Q: The target is a translation elongation factor EFTu-like domain-containing protein from Cellulomonas, possibly just one domain of it: MGLFSRRTVDLQPQQPFTFVVEDLFTITAVGHVLTGRVTSGVMTRGQSAELRLPGGARPVTIRRIESRRRKQEQVLAGAEAGVVLDGFGSDDVPTKPGGDHRVIDSAALRGVELIGH

The starting binder is a nanobody, numbered sequentially rather than by an antibody scheme: QVQLVESGGGLVRPGGSLRLSCAASGSFFMILNSGWYRQAPGKQRELVARIYSDGSTEYADSVKGRFTISRDNAKNAVYLQMNSLKPEDTAVYYCNAYVFSLPFGPYWGQGTQVTVSS

Structure prediction before any mutation:
Amino acid sequence: MGLFSRRTVDLQPQQPFTFVVEDLFTITAVGHVLTGRVTSGVMTRGQSAELRLPGGARPVTIRRIESRRRKQEQVLAGAEAGVVLDGFGSDDVPTKPGGDHRVIDSAALRGVELIGH
Amino acid sequence: QVQLVESGGGLVRPGGSLRLSCAASGSFFMILNSGWYRQAPGKQRELVARIYSDGSTEYADSVKGRFTISRDNAKNAVYLQMNSLKPEDTAVYYCNAYVFSLPFGPYWGQGTQVTVSS
């Protein structure tokens, strides 16, 4: 019965939150990073949430949060952060023409809400 | 470890110009998204300008037409050109950035003072 498991060191209970997406980029070893700001509540790593994409809302899980240049377990309202979501994959990344191939269209996601209930 | 280094702040008369710089140290760390914020005494920190990963930009209404954000990927730097400065632009200016690295950020600078006065 370890108090040091990742789940048992969370200091606040999971709470409702809103995170507003501002940008998207991809890091090969990490995946797709959505950046933005928590505008209300407390965002917790591992929390289930709903990503309200233009084509329809979908369930996701917060796999990773980085704020203040390091991994975080929780981010409070007012803070900027980057998140990696389970349930958001390459088929969800908006693209646009860019020369002879397609490039990421991060502007298409600006203002999208990630809602934790 | 990536470190953001700010420069270019100072004292300037109204109508003058300053150029703020925010540079990421380290090997080939590419800045993916960066913003400039400011905080005047007794006020909340506010976004001034942002340059997104696709190169598009956004500005606070109070600085549109006077300030220009730009990015130089070869130098791993972001700039804020501030023209036609007004006393109400007086604040501590902070930069942040996400970078193509682990941890990806955001990283924050320590702030640089800009003072606009006669």

Where do they meet?

A: Mostly on the target's strands, where Phe25, Ile27 and Val33 offer a hydrophobic surface, with the acidic Glu22, Asp23, Glu66 and Glu80 around it. A target loop including Ser67 and Arg69 lies alongside. All structures and binding effects here are a model's predictions, untested by experiment.

Q: The first step is Gly105Arg, in the binder's CDR3. What happens?

A: It ranks far lower than the start. Glycine's backbone hydrogen-bonds to the target's Glu66, but with arginine the complex cannot be placed reliably. A backbone lying this close to the target may leave little room for a side chain.

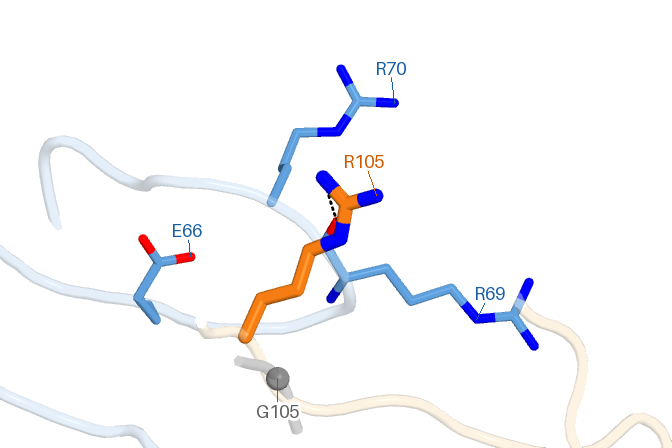
Gly105Arg near the target's Glu66, Arg69 and Arg70, with the old side chain gray, the new one orange and target residues blue. Throughout, dashed lines are the polar contacts of just the one model drawn; the discussion ignores those that don't recur across predictions.

Q: And Tyr98Lys, also in CDR3?

A: The predicted effect is strongly negative. Tyrosine rests against the target's Phe25 and Thr35 and hydrogen-bonds to the backbone of Ala81. Lysine yields no dependable binding mode, probably because a flexible, charged chain cannot replace the ring's flat surface.

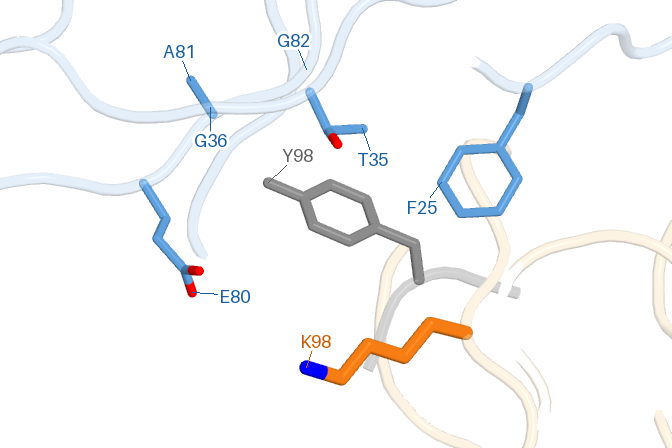
Tyr98Lys with the target's Phe25, Thr35, Glu80 and Ala81.

Q: How does Gly105Leu fare?

A: It is far inferior by the score. Glycine's bond to the target's Glu66 again gives way to an uncertain complex. Leucine is neutral, so size or backbone shape seems a likelier cause than charge.

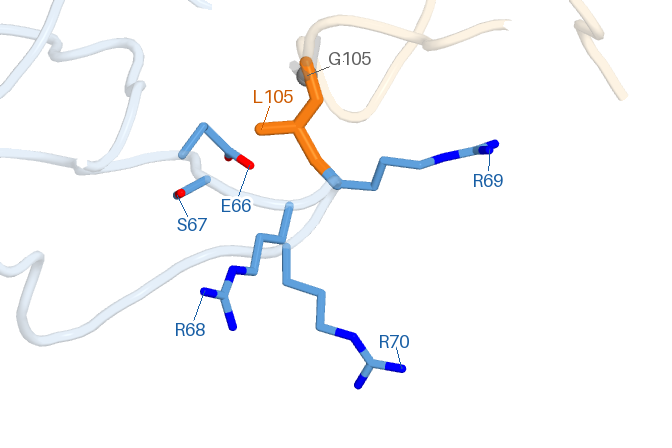
Gly105Leu beside target residues Glu66 to Arg70.

Q: What about the neighboring mutation, Pro106Asp?

A: That ranks much lower. Proline sits against the target's Ser67 and shares a backbone hydrogen bond with Arg69, while the aspartate variant has no trustworthy placement. Proline's rigid ring may hold CDR3 in shape.

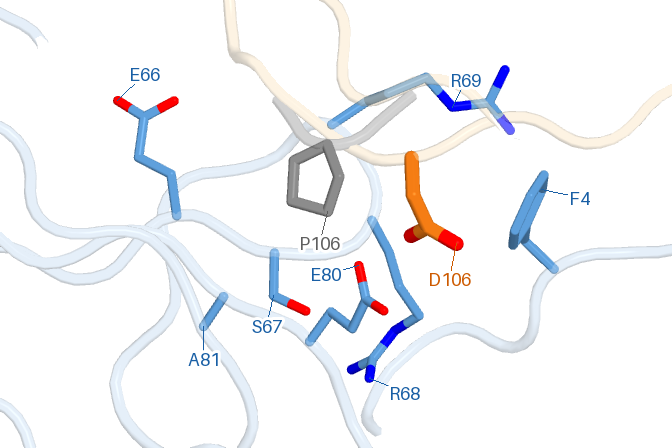
Pro106Asp with the target's Glu66, Ser67, Arg68 and Arg69.

Q: In CDR2, what does Tyr52Glu do?

A: Its predicted effect is heavily negative. Tyrosine lies across the target's Glu22, Asp23 and Arg110; with glutamate, the docking becomes uncertain. Losing the ring and adding negative charge beside two acids could both contribute.

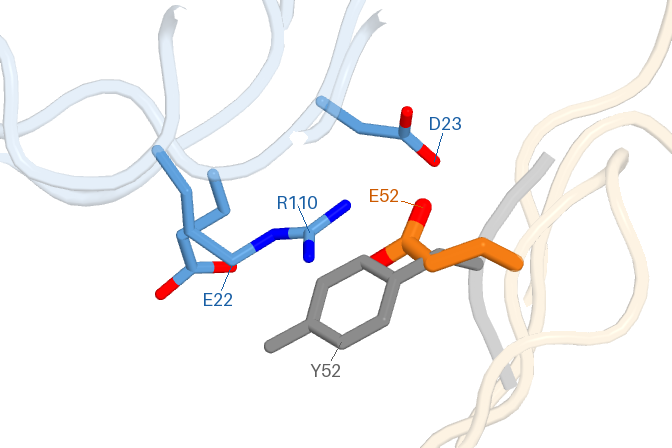
Tyr52Glu, laid onto the earlier design's pose, with the target's Glu22, Asp23 and Arg110.

Q: And Gly105Asp?

A: It ranks lower, by a plain rather than a large margin. Where glycine bonds to the target's Glu66, aspartate leaves the binding mode unresolved. Positive, neutral and negative replacements all lose, suggesting that the side chain itself is the obstacle.

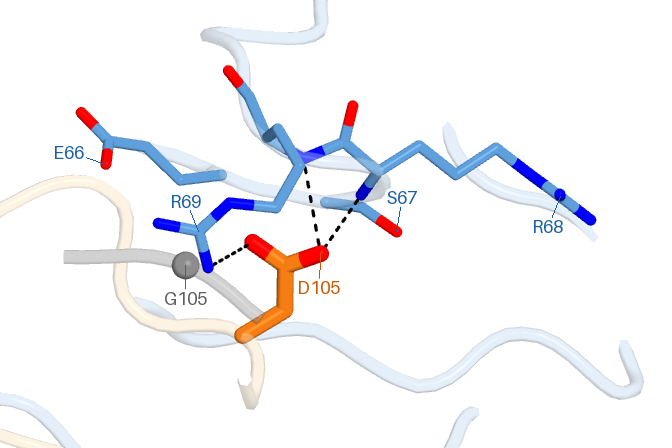
Gly105Asp beside target residues Glu66 to Arg69.

Q: What comes of Glu58Arg, in CDR2?

A: It is superior by the score and becomes the current lead. Neither side chain touches the target consistently, so the contacts do not explain the gain.

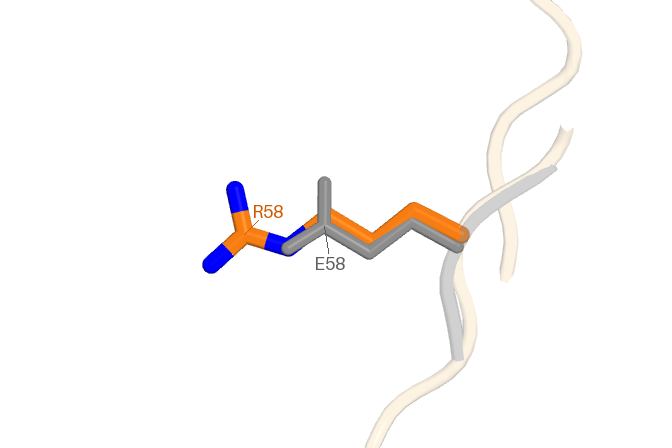
Glu58Arg, with no target residue close enough to be drawn.

Q: How does Pro103Lys, in CDR3, compare with the current lead?

A: It ranks far lower. Proline nestles against the target's Arg69 and Arg70, whereas lysine only grazes Glu66 and Arg69. The binder's Asp54 gains a hydrogen bond to the backbone of target Ala107, but binder Leu32, Arg50 and Tyr98 lose contacts with target Ile27, Glu80 and Ala81, respectively. A looser loop, with positive charge near arginines, may shift the whole fit.

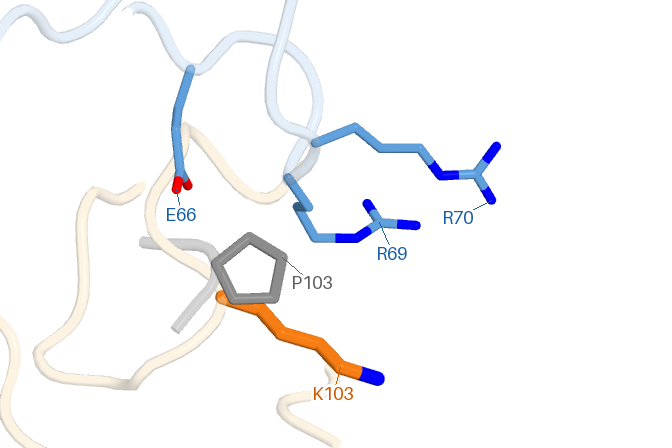
Pro103Lys with the target's Glu66, Arg69 and Arg70.

Q: What about Phe28Ile, in CDR1?

A: The predicted effect is positive, and it joins Arg58 in the current lead. Neither residue makes a lasting target contact, but the binder's Tyr98 gains a hydrogen bond to the target's Glu80. Any benefit is presumably indirect.

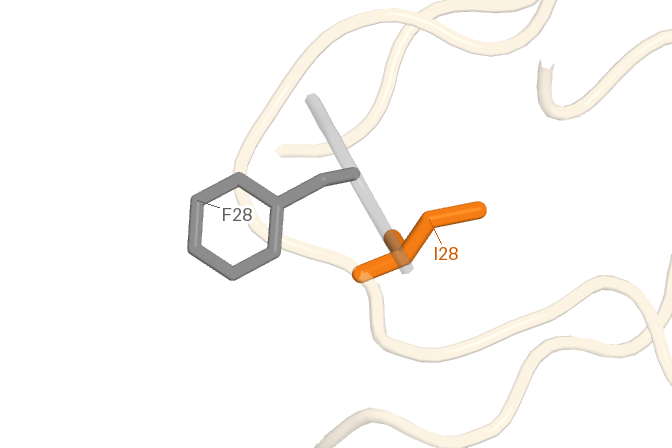
Phe28Ile, with the old binder laid onto the new pose and no target residue near enough to draw.

Q: And Arg58Asp?

A: It ranks about level, so Arg58 stays. Arginine here just brushes the target's Glu22, and aspartate just brushes Arg110. The binder's Arg50 also comes near the like-charged target Arg37. Since an acid does as well, positive charge alone is unlikely to explain the earlier gain at this position.

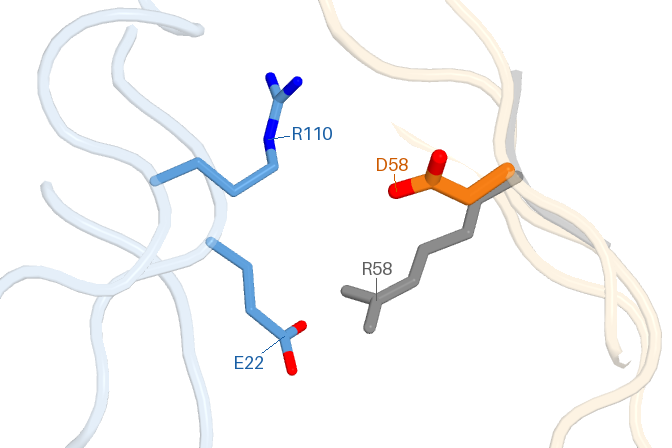
Arg58Asp with the target's Glu22 and Arg110.

Q: What does Phe104Leu do in CDR3?

A: By the score it is greatly inferior. Phenylalanine fits against the target's Ile27, Val33, Glu66 and Gly82, and its backbone hydrogen-bonds to Glu66. Leucine touches Phe25 and keeps the other packing except at Gly82, but lacks that bond.

The binder's Asn33 gains contact with target Asp23, while binder Tyr98, Pro103 and Pro106 lose interactions with target Glu80, Arg70 and Arg69, respectively. Hydrophobicity alone seems insufficient: the larger, flat ring probably seats the loop.

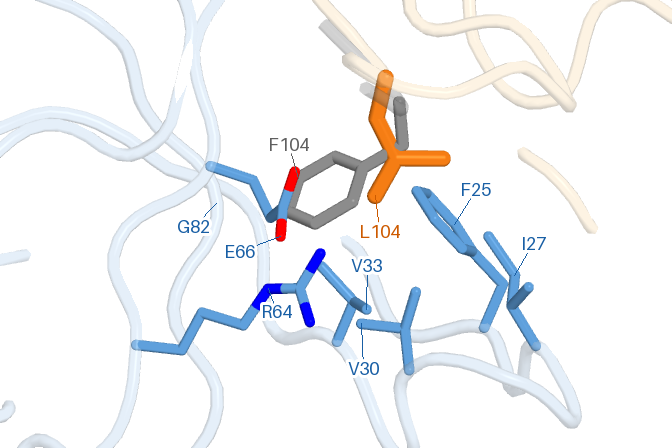
Phe104Leu with the target's Phe25, Ile27, Val33, Glu66 and Gly82.

Q: And Phe100Tyr, in the same loop?

A: It ranks higher and is carried into the current lead. Both rings lean on the target's Ile27, but tyrosine adds hydrogen bonds to the backbone and side chain of target Thr28. Its hydroxyl appears to find polar partners at the edge of the hydrophobic patch without sacrificing packing.

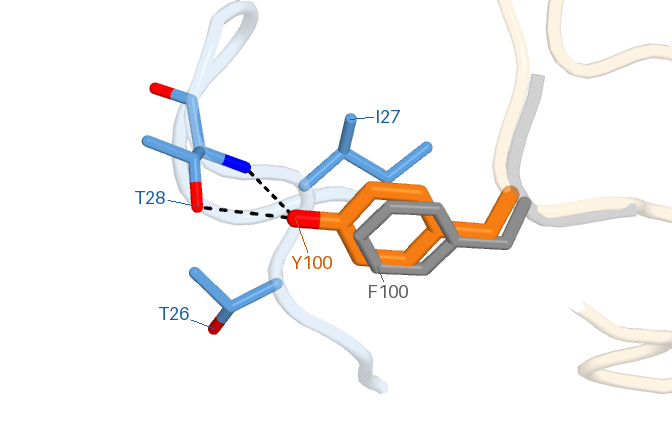
Phe100Tyr with the target's Thr26, Ile27 and Thr28.

Q: How does Tyr98Val turn out?

A: The predicted effect is large and negative. Tyrosine now contacts the target's Phe25, Thr35 and Ala81, with hydrogen bonds to Glu80 and the Ala81 backbone. Valine retains only Phe25, although the binder's Ser56 gains a bond to target Arg110. Together with lysine, this suggests a need for a ring with a polar tip, though neither variant separates those features.

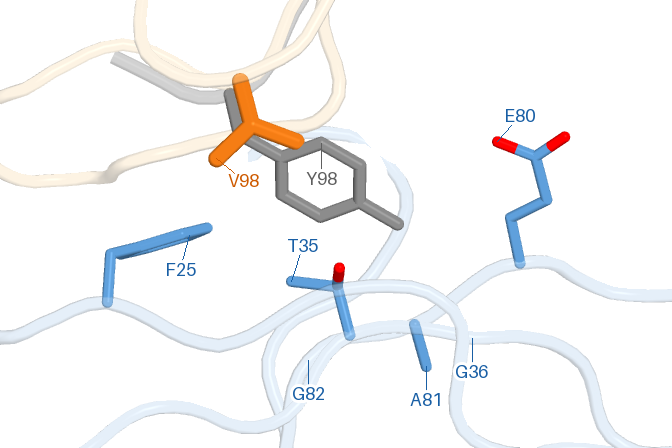
Tyr98Val with the target's Phe25, Thr35, Glu80 and Ala81.

Q: What about Ser101Gly, in CDR3?

A: The score is essentially unchanged, and serine is retained. Both residues merely skim the target's Ile27, and a new contact between binder Leu102 and target Arg64 brings no evident advantage. The serine side chain seems to contribute little.

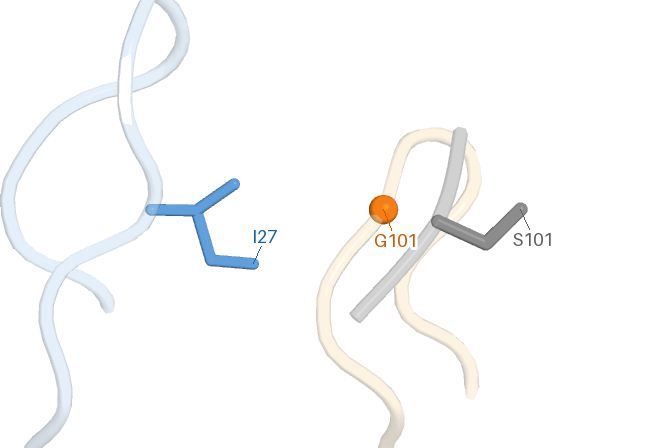
Ser101Gly beside the target's Ile27.

Q: And Gly105Asn?

A: It ranks well below the current lead. Asparagine presses against the target's Glu66, Ser67 and Arg69 and hydrogen-bonds to the Arg69 backbone, but glycine's bond to Glu66 disappears.

Farther away, the binder's Ser53 and Asp54 gain bonds to target Ser106, and Asp54 to the Ala107 backbone. Meanwhile, binder Leu32 and Ser53 lose their packing on target Ile27 and Phe25, and binder Arg50 loses its salt bridge to Glu80. Making room for a side chain seems to displace the nanobody, so extra contacts need not mean a better fit.

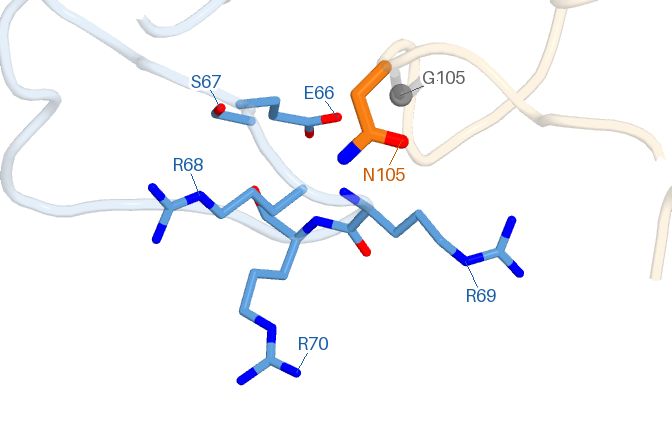
Gly105Asn beside target residues Glu66 to Arg70.

Q: What does Pro106Trp do?

A: It is inferior by a wide margin on the score. Proline contacts the target's Ser67, whereas tryptophan reaches Glu80 and Ala81. The binder's Asn96 and Tyr98 lose their hydrogen bonds to that glutamate, and Tyr98 its packing on Ala81. The bulky ring probably intrudes on this network; with aspartate also losing, proline's compact, rigid shape seems to matter.

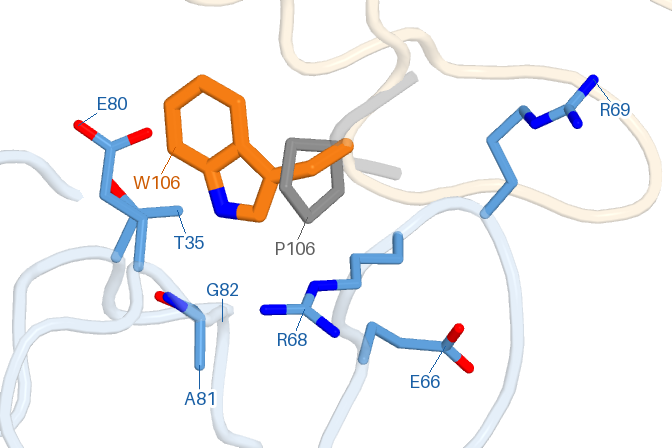
Pro106Trp with the target's Glu66, Glu80 and Ala81.

Q: Which design is best overall?

A: The one carrying Phe28Ile, Glu58Arg and Phe100Tyr. It ranks far higher than the start, and its interface is predicted with confidence: QVQLVESGGGLVRPGGSLRLSCAASGSIFMILNSGWYRQAPGKQRELVARIYSDGSTRYADSVKGRFTISRDNAKNAVYLQMNSLKPEDTAVYYCNAYVYSLPFGPYWGQGTQVTVSS

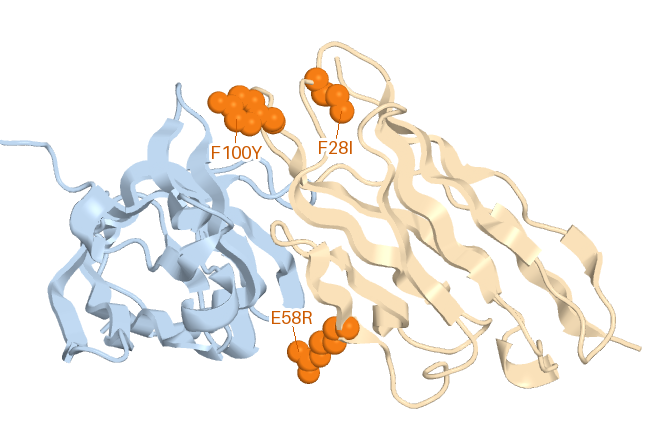
The whole final complex, target pale blue and binder pale orange, with side chains that differ from the start as orange spheres.

Q: What does this target want from a binder?

A: The predictions favor aromatic rings over its hydrophobic strands, with hydrogen bonds at the edges. The binder's Phe104 covers target Ile27 and Val33, its Tyr98 spans target Phe25 to Glu80, and its Tyr100 links target Ile27 with Thr28. In CDR2, Tyr52 is favored over an acid against target Glu22, Asp23 and Arg110. CDR3 does best with glycine at 105, bonding through its backbone to target Glu66, and prolines at 103 and 106.

Other modelled contacts go untested by mutation: binder Leu32 and Leu102 add hydrophobic packing, Asn33 and Ser53 bond to target Asp23, and Tyr37, Arg50 and Asn96 engage target Glu80. Binder positions 58 and 101 allow some variation, and isoleucine is preferred to phenylalanine at 28, apparently indirectly. The predictions argue against adding a side chain at 105, replacing those prolines with charged or bulky residues, or trading the interface rings for smaller or charged groups.